# Minibinder recognition of an OB-fold protein

The target is a nucleic acid binding OB-fold protein of the tRNA/helicase type, from a mine drainage metagenome.

Target sequence: MPASTPPKTFISDLRPSHTVTIEASVVQLDPVREITQRDGTKKKVRSGRLKDETGEVSLVLWGNEVELVVEGDHVRIIHGWVKDYQGQPQISLGWTGKLEKL

Starting binder: NKKLYKKYKKIFKKLKKIIKKYKIKKLAEDDPYEQSLIEEFLYLAENPSELKYYSPKAILKFIIKIIKIIIEKLKELKKKKQ

A model of the two together, with the target as the first chain:
């Protein structure tokens, strides 16, 4: 089982269009919302914010991910995906990422 | 194993060419979830050494997901050209 953990990246060092591994606290979670996709199917989405010692970043959780965490959790996101959203970094788990509660 | 990772790297490169040729990313622009998956896939295709951090099963599932998105967008493109 290839289980090496990539090095941690600080939130202040996030760059869009990259995968990252971060450790952070969940400091804000919005209510779960549903959006309708182009093909008419519905998908859950949940926004929030993560904070480490260097800054804060927007978090988005999709589908069954929306129930993985609560405010106050300390988490490690392994191979999360960072994208640019309205000029700011936003992190999601992506297809390949995993979330661990610490 | 190394042979399987080599095969997946080649598949990523092939699918990257298809995504670019048919502008699949643009066809998915109104679906932020699909956009993020396509962008993540293209990143891994351009940085194939990172595939070692994932199990082969996870990589295969991602490949299958991307193929499904490509097929749906090509079907949509065909309908709009009629």
């Amino acid at each position: 089982m290839p289980a090496s953990t990539p090095p941690k990246t600080f939130i202040s060092d996030l760059r869009p269009s990259h995968t990252v591994t971060i450790e952070a606290s969940v400091v804000q979670l919005d209510p779960v919302r549903e959006i309708t996709q182009r093909d008419g199917t519905k998908k859950k989405v949940r926004s929030g914010r993560l904070k480490d010692e260097t800054g804060e970043v927007s978090l988005v959780l999709w589908g069954n991910e929306v129930e993985l965490v609560v405010e106050g959790d300390h988490v490690r996101i392994i191979h999360g995906w960072v994208k640019d959203y309205q000029g700011q970094p936003q992190i999601s788990l992506g297809w390949t990422g995993k979330l661990e509660k610490l | 194993n190394k042979k399987l990772y080599k095969k997946y790297k080649k598949i990523f490169k092939k699918l990257k060419k298809i995504i670019k040729k048919y502008k699949i990313k643009k066809l998915a622009e109104d679906d932020p979830y699909e956009q993020s998956l396509i962008e993540e896939f293209l990143y891994l295709a351009e940085n194939p050494s990172e595939l070692k951090y994932y199990s082969p099963k996870a990589i295969l599932k991602f490949i299958i997901k991307i193929i499904k998105i490509i097929i749906e967008k090509l079907k949509e493109l065909k309908k709009k050209k009629q």

All structures and outcomes here come from computational prediction rather than measurement, and real binding may differ.

## The target's R38 and W95 loops

The first trial changes the binder from E to L at position 34 and K to E at position 73. E34 has no lasting target contact, while K73 sits near the like-charged target R38. The variant ranks level with its parent, the starting design, which is retained. L34 finds no partner. E73 forms a salt bridge with R38, but binder E76 loses its own, and binder D31 loses a hydrogen bond to target Q37. One bridge may simply replace another.

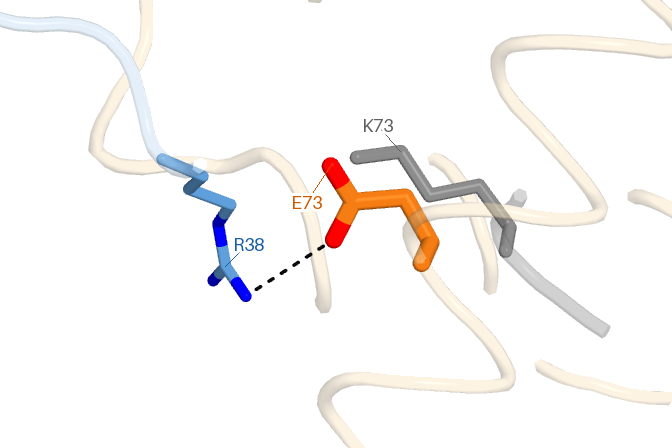
K to E at position 73 beside target R38, with the old side chain gray, the new one orange and the target blue. Only one of the repeated predictions is pictured each time, with dashes for its possible hydrogen bonds; only those that persist from model to model count as bonds in the text.

Next come L to Y at position 37 and Y to R at position 54. L37 rests against target W95, and Y54 against target H79 and T96. The ranking hardly moves, so the parent stays. Y37 adds contact with target G94, while R54 keeps both neighbors and hydrogen bonds to target T19 and T96. Losses may offset these gains: binder Y53 leaves H79, and binder L27 loses a backbone hydrogen bond to target R38.

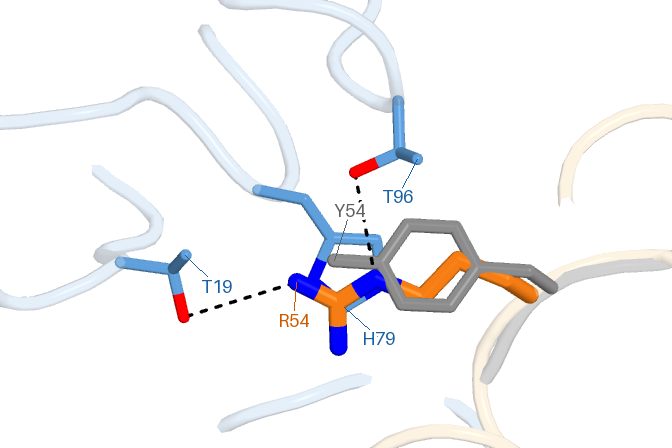
Y to R at position 54, with target T19, H79 and T96.

The third trial pairs E to M at position 40 with K to V at position 61. E40 touches target W81 and G94 and hydrogen bonds to the backbone of target W95, a residue K61 also contacts. This variant scores below the parent and is dropped. It cannot be placed reliably on the target, so its contacts offer no explanation, although methionine cannot reproduce a carboxylate's hydrogen bonding.

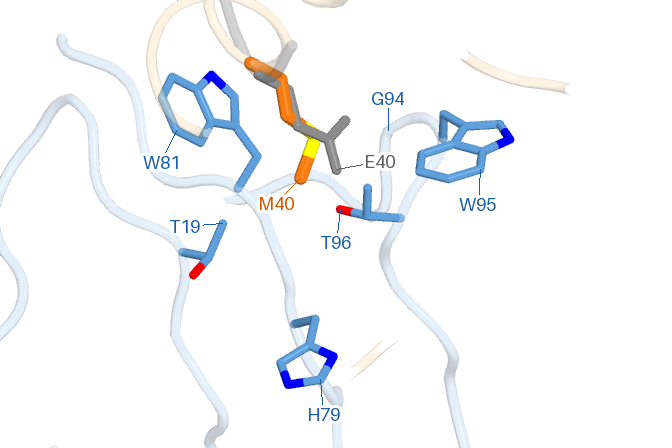
E to M at position 40, with target W81, G94, W95 and T96.

The fourth trial makes Y to L at position 54 and K to Y at position 73. Y54 lies against target H79 and T96, and K73 near target R38. The pair ranks far better and becomes the parent. L54 keeps both contacts, and Y73 lies against R38. Binder E50 gains a hydrogen bond to H79 and binder Y53 reaches target S4, although binder L27 and D31 lose their hydrogen bonds. The smaller leucine may let its neighbors settle closer, while tyrosine replaces a repelling charge with a ring suited to arginine. Either mutation could be responsible.

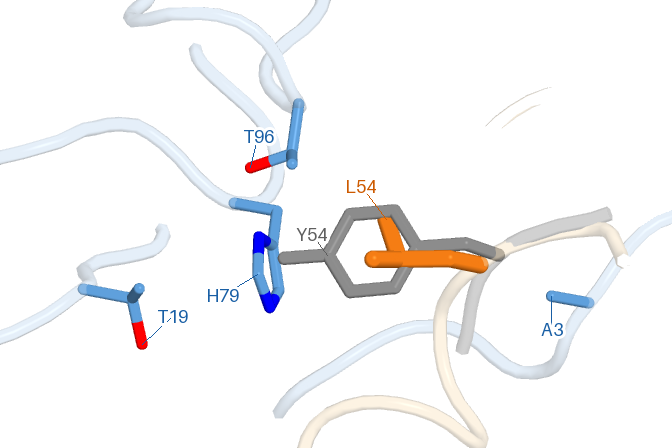
Y to L at position 54, among target A3, T19, H79 and T96.

## The target strands bearing T19, H79 and W81

E to D at position 40 is then combined with Y to E at position 53. In this parent, E40 touches target W81 and grips the G94 to T96 loop through hydrogen bonds, while Y53 covers target S4, T5, P6 and H79. The variant ranks far worse. D40 abandons the loop for a salt bridge with target K83, E53 only grazes H79, and binder Y43 and E50 also lose contacts. Aspartate, one carbon shorter, probably cannot reach the loop, and glutamate lacks tyrosine's broad packing surface.

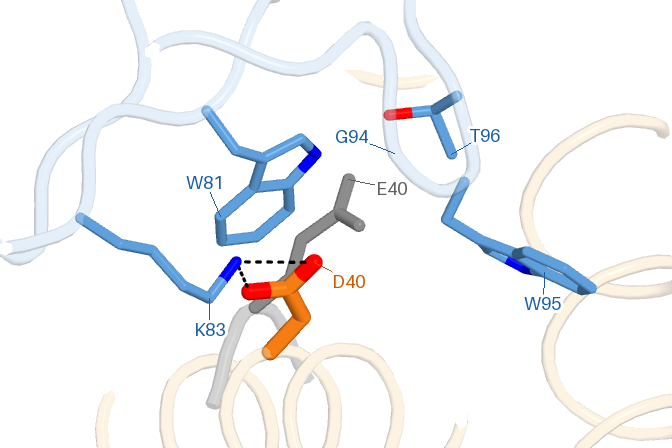
E to D at position 40, with target W81, K83 and the G94 to T96 loop.

The sixth trial introduces E to D at position 50 and F to L at position 62. E50 hydrogen bonds to target T19 and H79, and F62 sits against target W95 and T96. Together the mutations score far below the parent. D50 makes neither bond, L62 retains only W95, and binder Y53 and L54 lose some packing. Both replacements preserve chemical character, which suggests that reach matters at one or both sites.

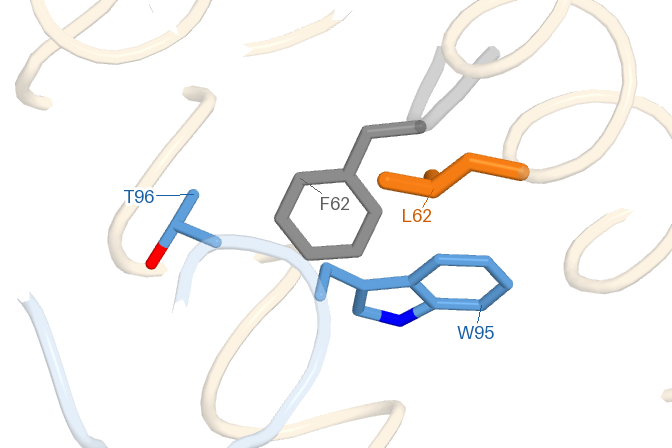
F to L at position 62, beside target W95 and T96.

The next mutations are Y to M at position 33 and Y to S at position 43. Y33 contacts target K43 and W62, while binder Y43 spans target S17, H18, T19 and W81. The result ranks far worse. M33 keeps both partners. S43 touches W81 and hydrogen bonds to the S17 backbone, but leaves H18 and T19, and binder E50 loses its bond to target H79. The missing ring at position 43 is the likelier cause, though it is not tested alone.

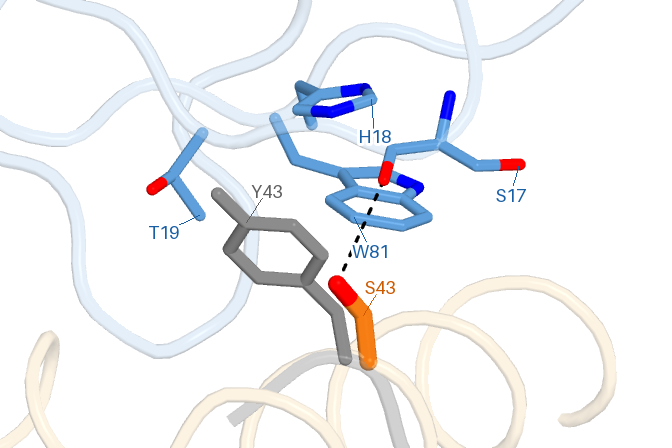
Y to S at position 43, with target S17, H18, T19 and W81.

## The target lysines K43, K83 and K98

The eighth trial makes Y to E at position 33 and S to D at position 36. Y33 leans on target K43 and W62, whereas S36 just brushes target W81, K83 and S92. The design scores below the parent. E33 keeps its neighbors and forms a salt bridge with K43, D36 bridges to K83, and binder Y43 loses target S17. The new ion pairs may not repay the cost of placing a charge where a ring met tryptophan.

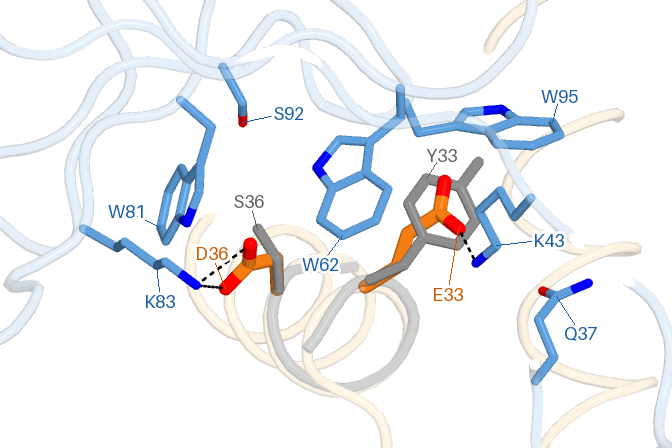
Y to E at position 33 and S to D at position 36, with target K43, W62, W81 and K83.

S to D at position 36 returns, now with A to E at position 58. Both old residues make only glancing contacts, S36 around target K83 and A58 with target W95. This combination ranks better and is carried forward. D36 forms a salt bridge with K83, and E58 with target K98. Complementary charges probably help here because they sacrifice little packing, although their separate contributions are unknown.

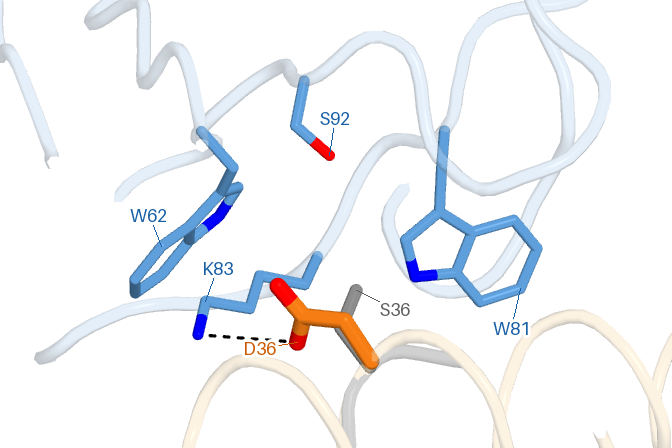
S to D at position 36, among target W62, W81, K83 and S92.

On this parent, Y to E at position 33 accompanies K to E at position 52. Y33 still meets target K43 and W62, and K52 skims target A3 and S4. The variant ranks worse. E33 bridges to K43 but loses W62, while E52 only grazes A3. Both trials containing E33 fall below their parents, suggesting that uncharged bulk suits this site better than an ion pair.

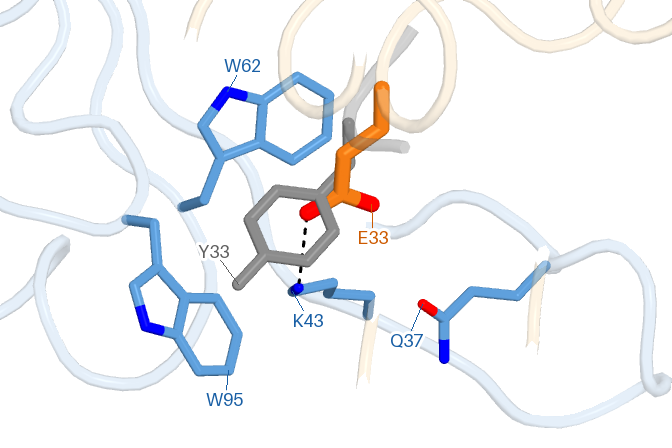
Y to E at position 33, with target Q37, K43, W62 and W95.

The eleventh trial combines E to N at position 50 with E to L at position 58. E50 bonds to target T19 and H79, and E58 pairs with target K98. The design scores far below the parent. N50 has no stable target contact, and binder Y53 slips from target S4 and T5. L58 gives up the salt bridge for packing against target W95 and T96 and a backbone hydrogen bond. These gains apparently cannot replace the work of the two carboxylates.

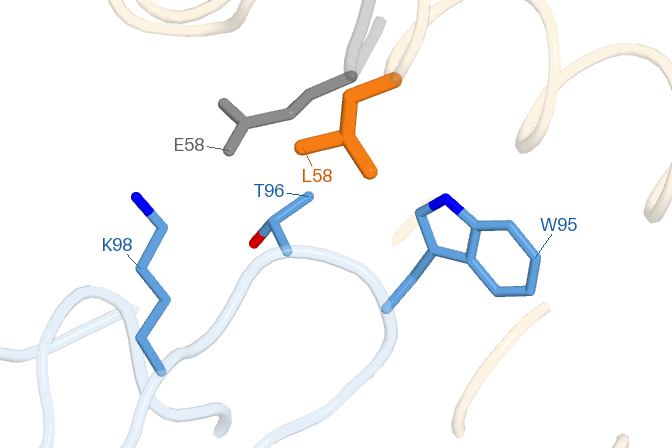
E to L at position 58, near target W95, T96 and K98.

## Target W95 and the N-terminal segment

K to R at position 52 is next paired with F to D at position 62. K52 lightly touches target A3 and S4, while F62 covers target W95 and T96. The pair ranks far worse. R52 makes a backbone-to-backbone hydrogen bond with S4, but D62 contacts only W95, and binder E40 loses its bond to the T96 backbone. A short, charged side chain is probably a poor substitute for a ring against this loop.

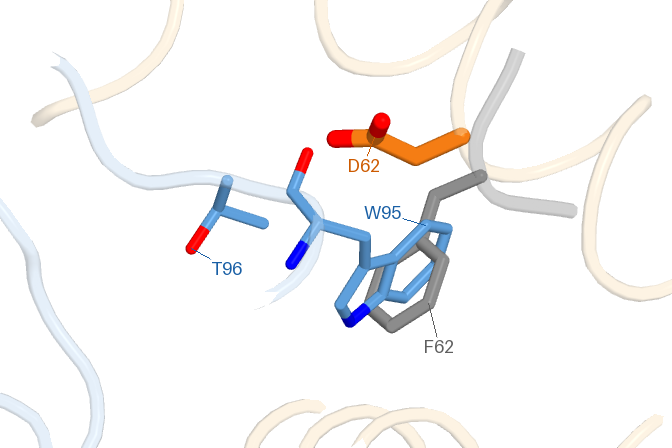
F to D at position 62, beside target W95 and T96.

The thirteenth trial makes S to V at position 55 and P to Y at position 56. S55 grazes target A3, and P56 has no persistent partner. The variant scores about even with the parent, which is kept. V55 reaches target M1 and P2, Y56 stays unengaged, and binder E58 loses its bridge to target K98. Packing against a probably mobile chain end may only balance that loss.

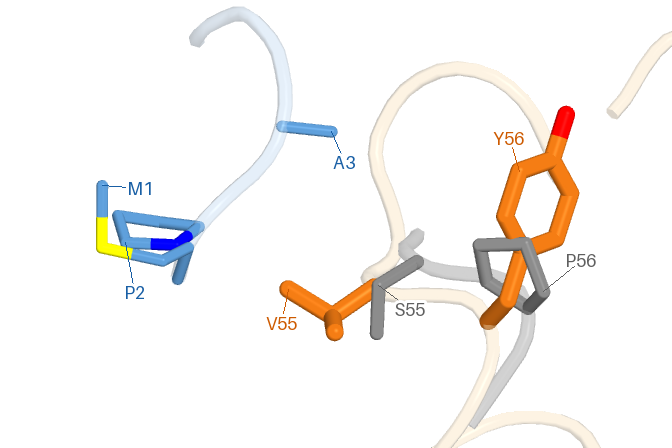
S to V at position 55 and P to Y at position 56, with target M1, P2 and A3.

Then come F to M at position 12 and K to D at position 61. F12 makes no regular target contact, and K61 now only brushes target W95. Scoring above the parent, this design takes its place. M12 and D61 are no more engaged than their predecessors, so the contacts do not explain the gain.

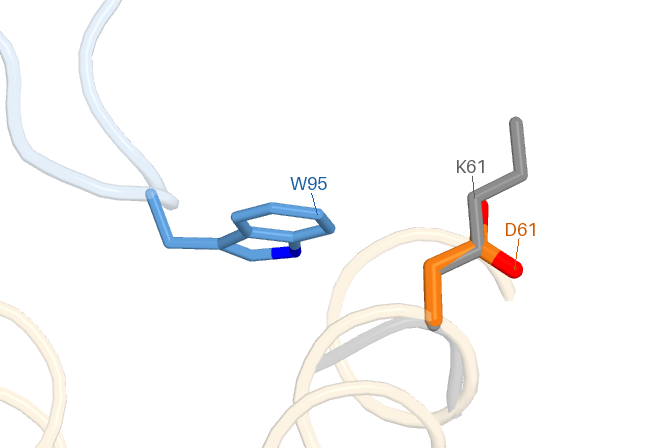
K to D at position 61, near target W95.

The fifteenth trial joins P to V at position 32 with F to L at position 62. P32 rests on target W62, and F62 on target W95 and T96. The result ranks far worse. V32 merely skims target W62 and K83, and L62 again loses T96, although binder L37 and I69 gain contacts along that loop. Every replacement of F62 loses T96 and accompanies a large fall, which implicates the ring without isolating it.

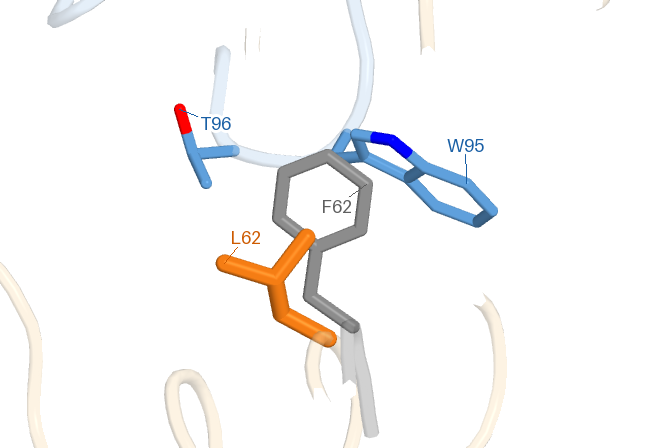
F to L at position 62, with target W95 and T96.

The sixteenth trial makes E to M at position 39 and Y to L at position 53. Binder E39 touches target W81, and Y53 spans target S4, T5, P6 and H79. This variant scores far below the parent. M39 preserves its contact, whereas L53 keeps only P6 and H79. Leucine seems too small to cover the N-terminal segment, though losing the charge at position 39 may also matter.

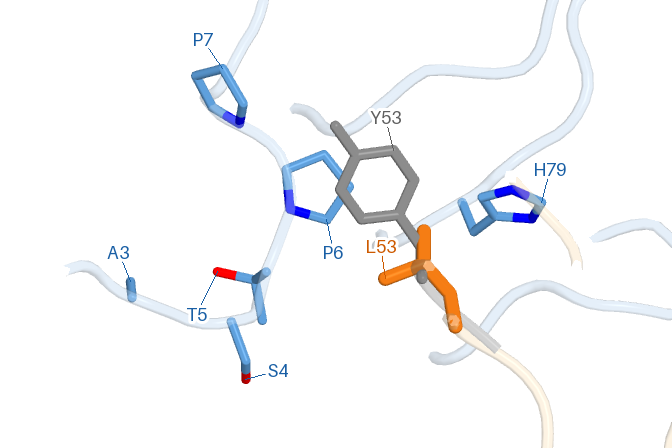
Y to L at position 53, with target A3 to P7 and H79.

## The whole interface

The best design comes from the fourteenth trial and ranks far better than the start. It carries M12, D36, L54, E58, D61 and Y73, and its interface is predicted with confidence.

Final binder: NKKLYKKYKKIMKKLKKIIKKYKIKKLAEDDPYEQDLIEEFLYLAENPSELKYLSPKEILDFIIKIIKIIIEYLKELKKKKQ

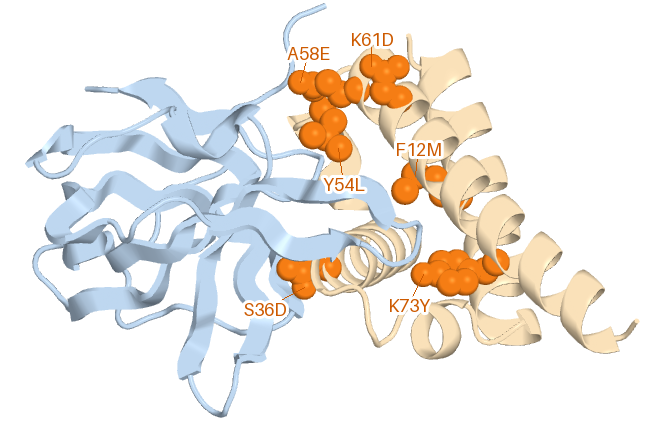
The final complex, with the target pale blue, the binder pale orange and side chains that differ from the start as orange spheres.

Because the mutations come in pairs, individual preferences are inferred. The predictions favor broad rings on the binder: Y43 against target H18, T19 and W81, Y53 across the target's N-terminal segment and H79, and F62 on target W95 and T96. Binder P32 and Y33 provide uncharged cover for target W62. Glutamates at binder positions 40 and 50 supply the reach to hydrogen bond with the target's W95 loop and with its T19 and H79, respectively.

Around this core, the predictions favor leucine at binder position 54 together with tyrosine at 73, and acids at 36 and 58 facing target K83 and K98. They disfavor shortening the central glutamates, shrinking the rings, or trading established aromatic packing for a salt bridge.